Reshaping a nanobody against a Clostridiaceae nucleotidyltransferase family protein

The starting design is a nanobody (VHH) that meets a nucleotidyltransferase family protein from Clostridiaceae with all three CDRs and part of its framework. All structures and binding changes here come from computer prediction, with nothing measured at the bench.

Target: MQLINQLKEKRNEIHRIAKLYGVVKLCLFGSVVREEDNENSDVDFLVEFEEGRTLFDLIRLKQDLESLLNKPVDVVTEKSLHPLLREKIEIEAVQI

Starting binder: EVQLVESGGGLVQAGGSLRLSCVASGISIEGHILAWYRQPPGNERDWVATIISTRGYYADSVKGRFTVSRDNAKNTLYLQMNSLEPEDTATYYCWDGDIEIWGQGTLVTVSS

Folding the sequences together gives this model.
Amino acid sequence: MQLINQLKEKRNEIHRIAKLYGVVKLCLFGSVVREEDNENSDVDFLVEFEEGRTLFDLIRLKQDLESLLNKPVDVVTEKSLHPLLREKIEIEAVQI
Amino acid sequence: EVQLVESGGGLVQAGGSLRLSCVASGISIEGHILAWYRQPPGNERDWVATIISTRGYYADSVKGRFTVSRDNAKNTLYLQMNSLEPEDTATYYCWDGDIEIWGQGTLVTVSS
């Protein structure tokens, strides 16, 4: 089963976990969206947190998603990206 | 105390190469979004490269010449700079996007 399809099947669980840590916008990007992923690829999420969330929320979100998906996960926020890079990532990003 | 410390800058002739290092202390950089910026003399700080996990993203002006990488075991971010040009002269800064801190900078001077 393609990784993107596995993620779609777990969409409800992914959103439940994301809401626990205050995520208000959740997108996929990177090799999974481009269907260039392999067994060693990370799953890349672009996220926006509600106000007042900290690095601990990011770390816990990453850990819980890794446990759910049994794959390495990257959690990337808009503030961590230069505007030019953010624009490039947002062009391919797919809301989940 | 959390710190990022750049090193490896210096004077190099055009066409040359340098490798910059950024060593983090007080926190592990594993999983962090890390970047290099540079500030040419008399100008604003410009984005150079960002690394997400092992994937590098680059400004157009350095693409193909610079490579960003990381070694999580050494808690270190690297920038390999090849085919250097005089316009690459700048103070280079590393930046951790997850905790939003900057290094002190290391000066690179490229002579013609």
């Amino acid at each position: 089963m393609q990784l993107i399809n596995q993620l779609k099947e777990k969409r409800n669980e992914i959103h439940r976990i994301a809401k626990l840590y205050g995520v208000v916008k959740l997108c996929l990007f990177g090799s999974v969206v481009r269907e260039e992923d392999n067994e060693n690829s990370d799953v890349d999420f672009l996220v926006e947190f509600e106000e007042g969330r900290t690095l601990f929320d990011l770390i816990r979100l990453k850990q819980d998603l890794e446990s759910l998906l049994n794959k390495p996960v990257d959690v990337v926020t808009e503030k961590s990206l230069h505007p030019l890079l953010r624009e490039k990532i947002e062009i391919e990003a797919v809301q989940i | 105390e959390v710190q990022l410390v750049e090193s490896g800058g210096g004077l190099v002739q055009a066409g040359g190469s340098l490798r910059l290092s950024c060593v983090a202390s007080g926190i592990s950089i594993e999983g962090h979004i890390l970047a290099w910026y540079r500030q040419p003399p008399g100008n604003e700080r410009d984005w150079v490269a960002t690394i997400i996990s092992t994937r590098g993203y680059y400004a157009d002006s350095v693409k193909g010449r610079f490579t960003v990488s990381r070694d999580n075991a050494k808690n270190t971010l690297y920038l390999q700079m090849n085919s250097l040009e005089p316009e690459d002269t700048a103070t280079y800064y590393c930046w951790d996007g997850d905790i939003e801190i900057w290094g002190q900078g290391t000066l690179v001077t490229v002579s013609s």

Numbering runs sequentially along each chain, without an antibody scheme. The binder's Y37 and W47 lie against target H82, while its W47, T50 and Y57 surround target L85. In CDR2, I52 covers the target's F29, D74 and V76, S53 hydrogen-bonds to D42, and R55 forms salt bridges with D44 and D74. Binder I33 and W95 meet target S80, and binder E100 pairs with target K79.

The first round puts T54R in CDR2 and D98T in CDR3, and predicted binding goes up. Position 54 has no stable contact with either side chain. D98 grazes the target's L55, K79 and S80, while T98 grazes L55, L58 and S80. Removing a charge beside leucines could help, but the mutations come together, so neither can take the credit. Both enter the working design, the best so far and the baseline for the next round.

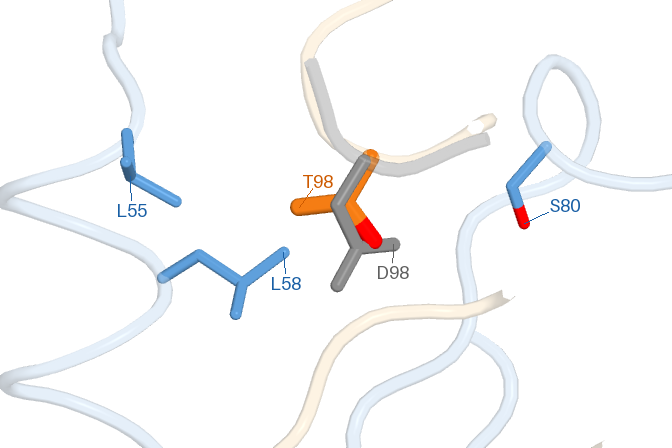
D98T near target L55, L58 and S80, with the old side chain gray, the new one orange and target residues blue. Dashes in these pictures mark polar contacts in a single prediction; only those that persist from model to model count as bonds in the text.

The next variant has I52V and Y57R in CDR2, and its predicted affinity falls far below the working design's. I52 had rested on target D74 and V76, and Y57 on L85, but the variant cannot be placed reliably. Shortening one hydrophobic side chain and swapping the other for a charge may undermine the packing, though their effects can't be separated. Both are dropped.

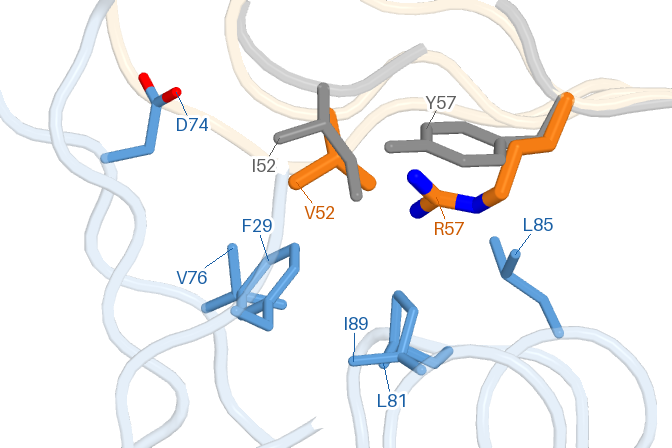
Y57R and I52V laid onto the earlier design's pose, with target F29, D74, V76, L81, L85 and I89.

With I33T in CDR1, the binder's modelled hold is stronger. Isoleucine touches target V76 and S80, and threonine keeps only S80. A smaller branched side chain with a hydroxyl may sit more comfortably beside that serine. I33T is carried forward.

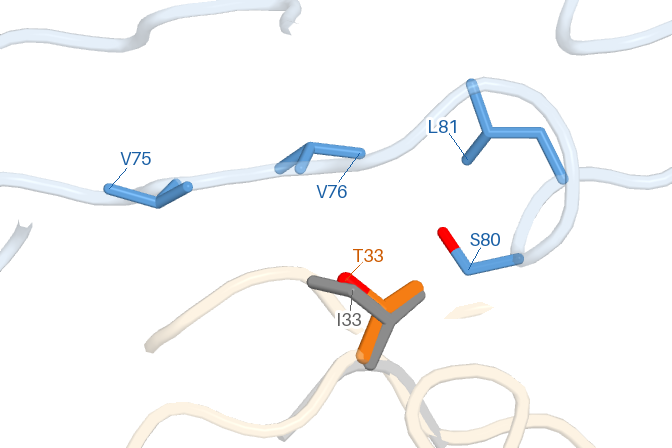
I33T with target V75, V76, S80 and L81.

Then comes G31D, also in CDR1, and the predicted hold is neither tighter nor looser. Glycine skims the target's L58, K62 and V75, whereas aspartate leans on K62 and forms a salt bridge with it. The cost of stripping water from both charges may cancel the gain. G31 stays.

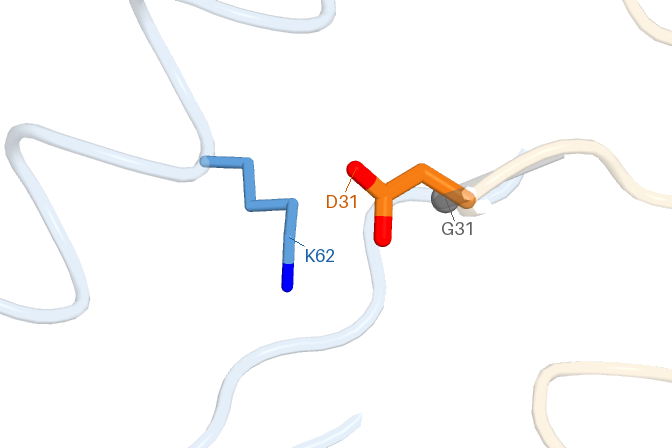
G31D with target K62.

R54S in CDR2 leaves predicted binding flat. Neither side chain holds a lasting contact, so the arginine seems dispensable at this stage. That hints that D98T mattered more in the first round, although it is never tested alone. R54 remains.

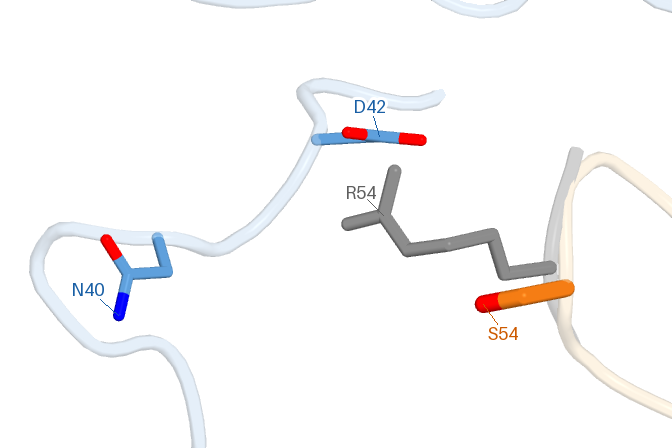
R54S with target N40 and D42.

Next door, S53K lowers predicted affinity. Lysine replaces serine's hydrogen bond to target D42 with a salt bridge and also lies against D74. However, binder I52 loses D74 and binder H32 loses L55. The long side chain probably nudges the binder out of position, and it is not kept.

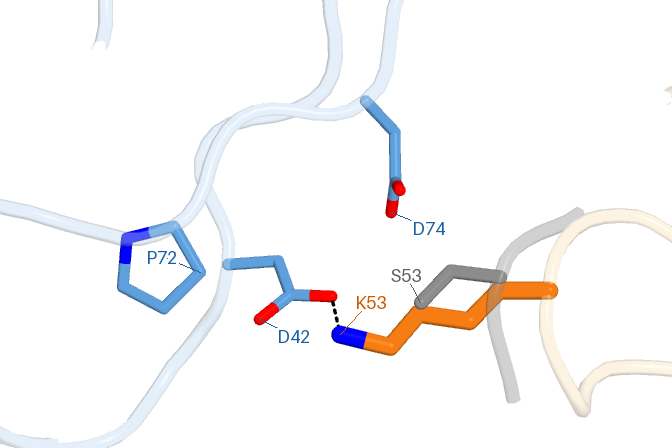
S53K with target D42, P72 and D74.

In the Y57D variant, the computed hold is weaker. Aspartate still touches target L85 and adds a salt bridge to K88, while binder R55 loses its bridge to D44. A small charged group is probably a poor substitute for an aromatic ring over leucine. Y57 stays.

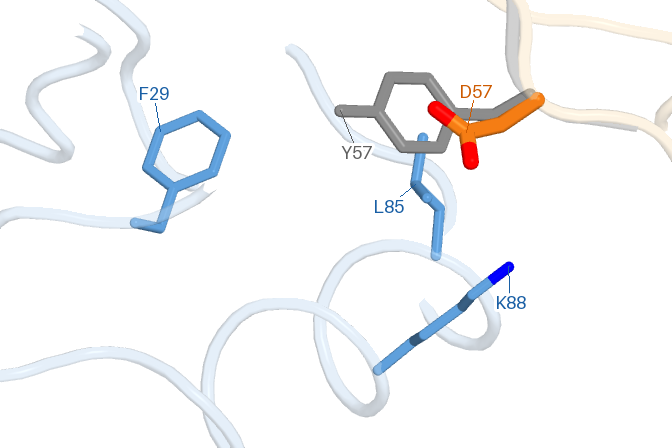
Y57D with target F29, L85 and K88.

T50M, at the start of CDR2, makes the predicted hold much looser. Methionine reaches target L81 as well as L85, and binder R54 and R55 find new polar partners in the N40 backbone and E36. Meanwhile, binder I52 comes off D74 and V76, and H32 off L55. The extra bulk appears to shift the binder at the expense of existing packing, so T50 is retained.

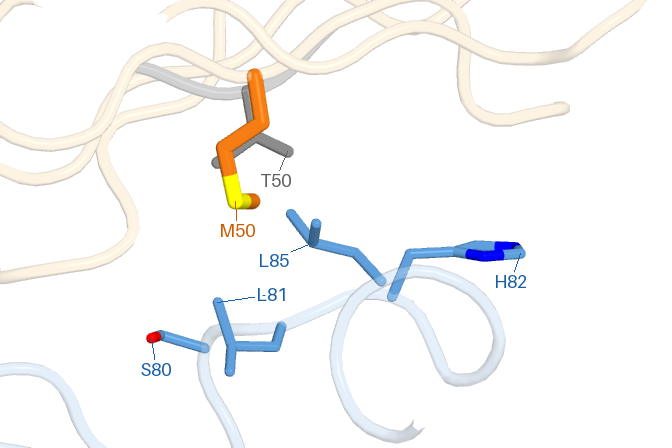
T50M with target S80, L81, H82 and L85.

G97A in CDR3 sends predicted binding far down. Glycine only brushes target K79 and S80, and alanine presses against S80. Binder T33 loses that same serine, and the H32–L55 and I52–D74 contacts go too, although binder S53 moves closer to D42. Even a methyl group seems enough to disturb the fit. The mutation is discarded.

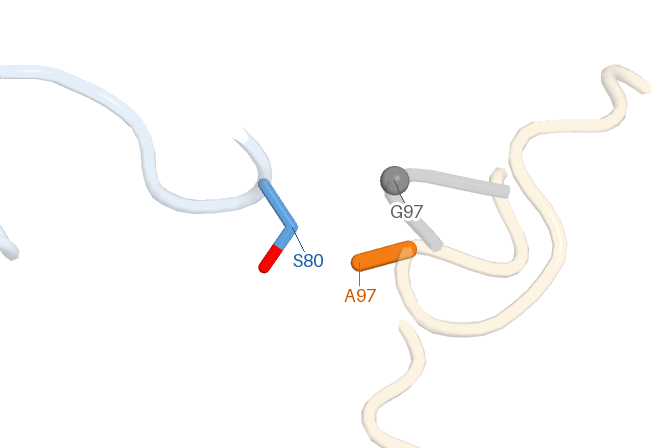
G97A with target S80.

At the next position, T98I decreases predicted affinity. Both side chains make only glancing contact with the target's L55, L58, K79 and S80. The other change, binder K63 moving away from target K88, should if anything relieve repulsion, so the contacts don't explain the result. T98 stays.

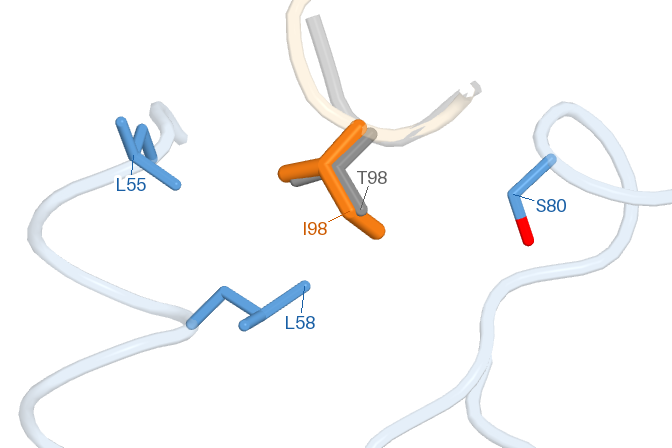
T98I with target L55, L58 and S80.

With the CDR2 charge reversal R55E, the modelled hold is weaker. Arginine bridges to target D44 but sits near the like-charged R34, and glutamate pairs with R34 instead. Binder S53 settles against D42, but the H32–L55 and I52–D74 contacts are lost again. The new pairing seems to favor a poorer overall placement, and R55 is kept.

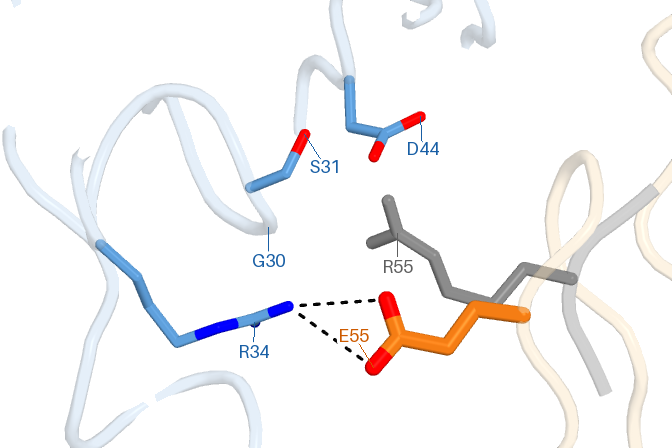
R55E with target G30, S31, R34 and D44.

Back in CDR3, G97I greatly loosens the predicted hold. Glycine's light touch on target K79 and S80 gives way to a complex with no dependable arrangement. If alanine already crowds this spot, a branched side chain would be harder still to fit. It is set aside.

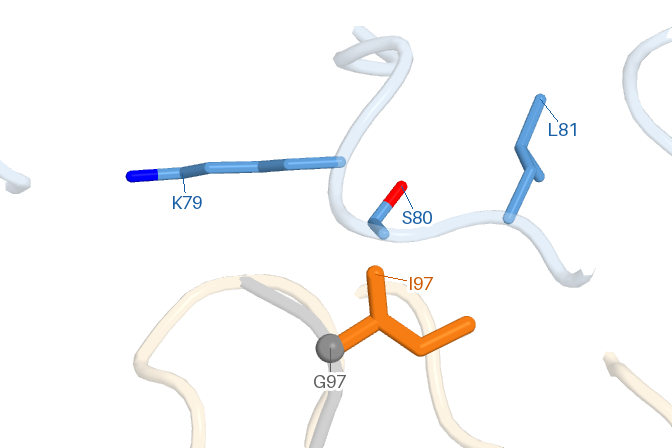
G97I laid onto the earlier design's pose, with target K79, S80 and L81.

G97E also takes predicted binding far down, again without a trustworthy placement. Target K79 is nearby as a possible partner for the acid, but size or loop shape seems to matter more than charge. The working design is unchanged.

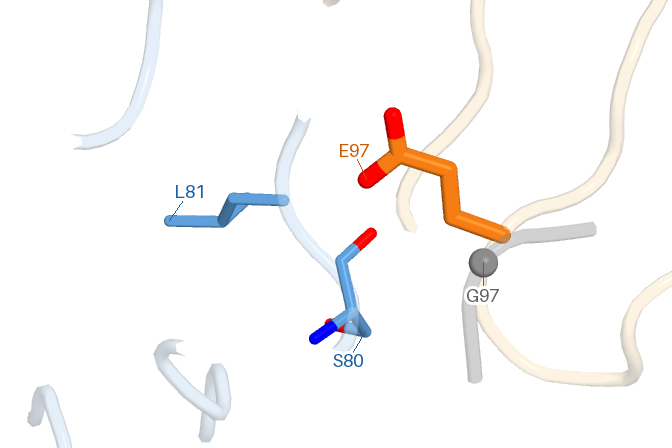
G97E with target S80 and L81.

The CDR1 variant E30N matches the working design in predicted affinity. Either side chain just skims target I59, suggesting that the charge matters little at this edge of the interface. E30 stays.

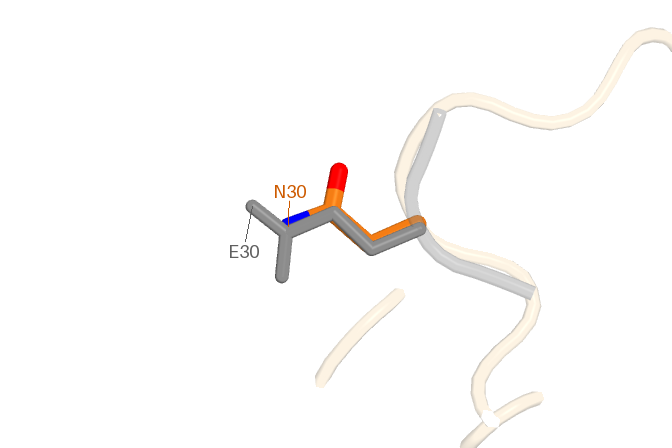
E30N, with no target residue close enough to be drawn.

In the G97D variant, the computed hold is much weaker. Aspartate sits against target S80 and hydrogen-bonds to it, while binder W47 and Y57 pick up L84 and I89. Yet the T33–S80, H32–L55 and I52–D74 contacts vanish, just as with alanine. Small, bulky and acidic replacements all fare badly, so this position probably needs glycine's lack of a side chain or its backbone freedom. G97 remains.

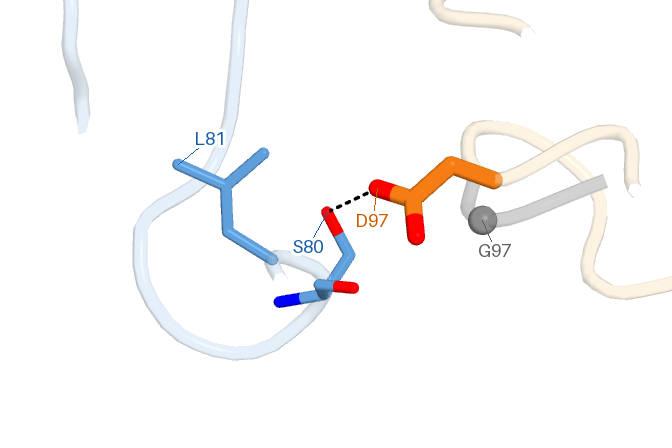
G97D with target S80 and L81.

T33S in CDR1 leaves the predicted hold far looser. Serine gives up threonine's contact with target S80 and only grazes V76 and L81. The binder's H32–L55 and R55–D44 contacts break, while its S53 and R54 move toward D42 and N40. With isoleucine also doing worse than threonine, the pocket seems to want an intermediate size, the methyl group supplying needed packing. T33 stays.

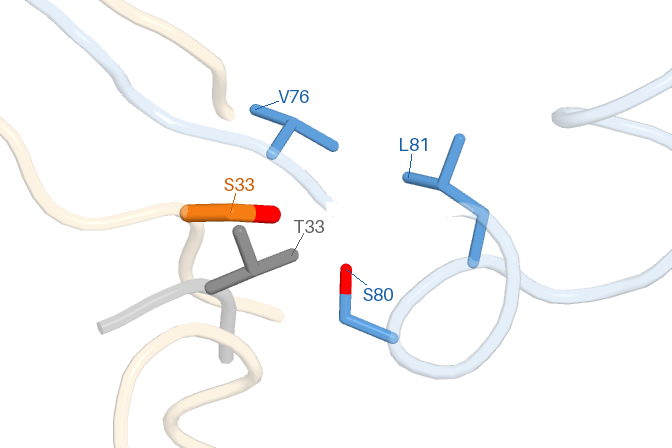
T33S with target V76, S80 and L81.

S53G in CDR2 puts predicted binding up. The hydrogen bond to target D42 disappears, and glycine only lightly meets D42 and D74. Given the lysine result, less bulk or more flexibility probably lets the loop settle better. Consistent with that, binder R54 now forms a salt bridge with D42 and a hydrogen bond to the N40 backbone, although R55 no longer pairs with D44. S53G joins the working design.

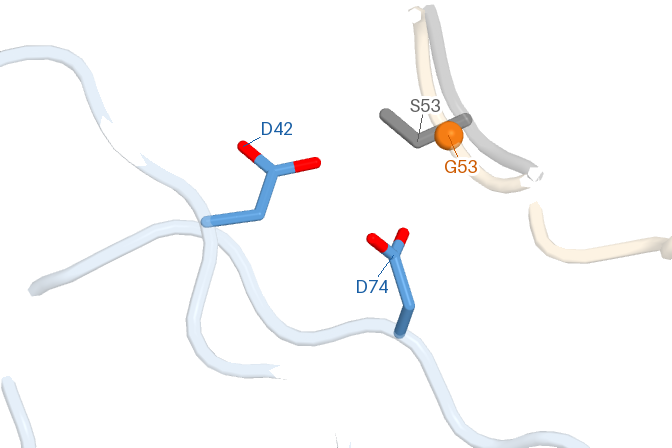
S53G with target D42 and D74.

The CDR3 variant I99V has about the same predicted affinity as the working design. Both side chains rest against target L55, so the shorter one apparently suffices. I99 is retained.

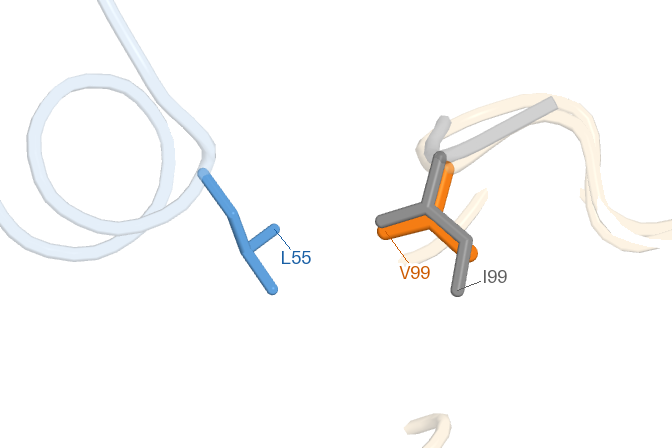
I99V with target L55.

The best design overall carries I33T, S53G, T54R and D98T. It is predicted to bind far better than the start, and its interface is modelled with confidence.

Final binder: EVQLVESGGGLVQAGGSLRLSCVASGISIEGHTLAWYRQPPGNERDWVATIIGRRGYYADSVKGRFTVSRDNAKNTLYLQMNSLEPEDTATYYCWDGTIEIWGQGTLVTVSS

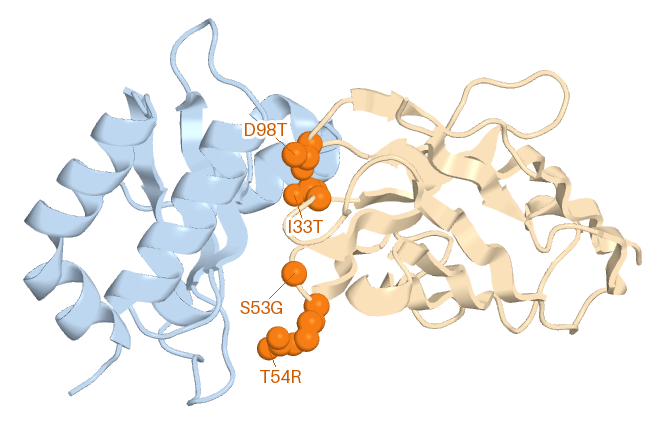
The whole final complex, with the target pale blue, the binder pale orange and side chains that differ from the start as orange spheres.

The predictions favor a binder that covers this target's hydrophobic patches closely. Aromatic W47 and Y57 and compact T50 surround target L85, Y37 and W47 meet H82, and I52 covers F29, D74 and V76. Binder I27, H32 and I99 gather around target L55, with T98 against L58. Losing the H32–L55 or I52–D74 contact repeatedly accompanies weaker predicted binding.

Near target S80, the predictions favor threonine at binder position 33 and glycine at 97. Beside the acidic D42 and D74, they favor glycine at 53, and they prefer arginine to glutamate at 55 and threonine to isoleucine at 98. Positions 30, 31, 54 and 99 tolerate the swaps tried. What they disfavor is extra bulk at 50 or 53, any of the tested side chains at 97, serine at 33, and an acid in place of Y57. A new salt bridge is no guarantee of a predicted gain here, especially when it costs packing elsewhere.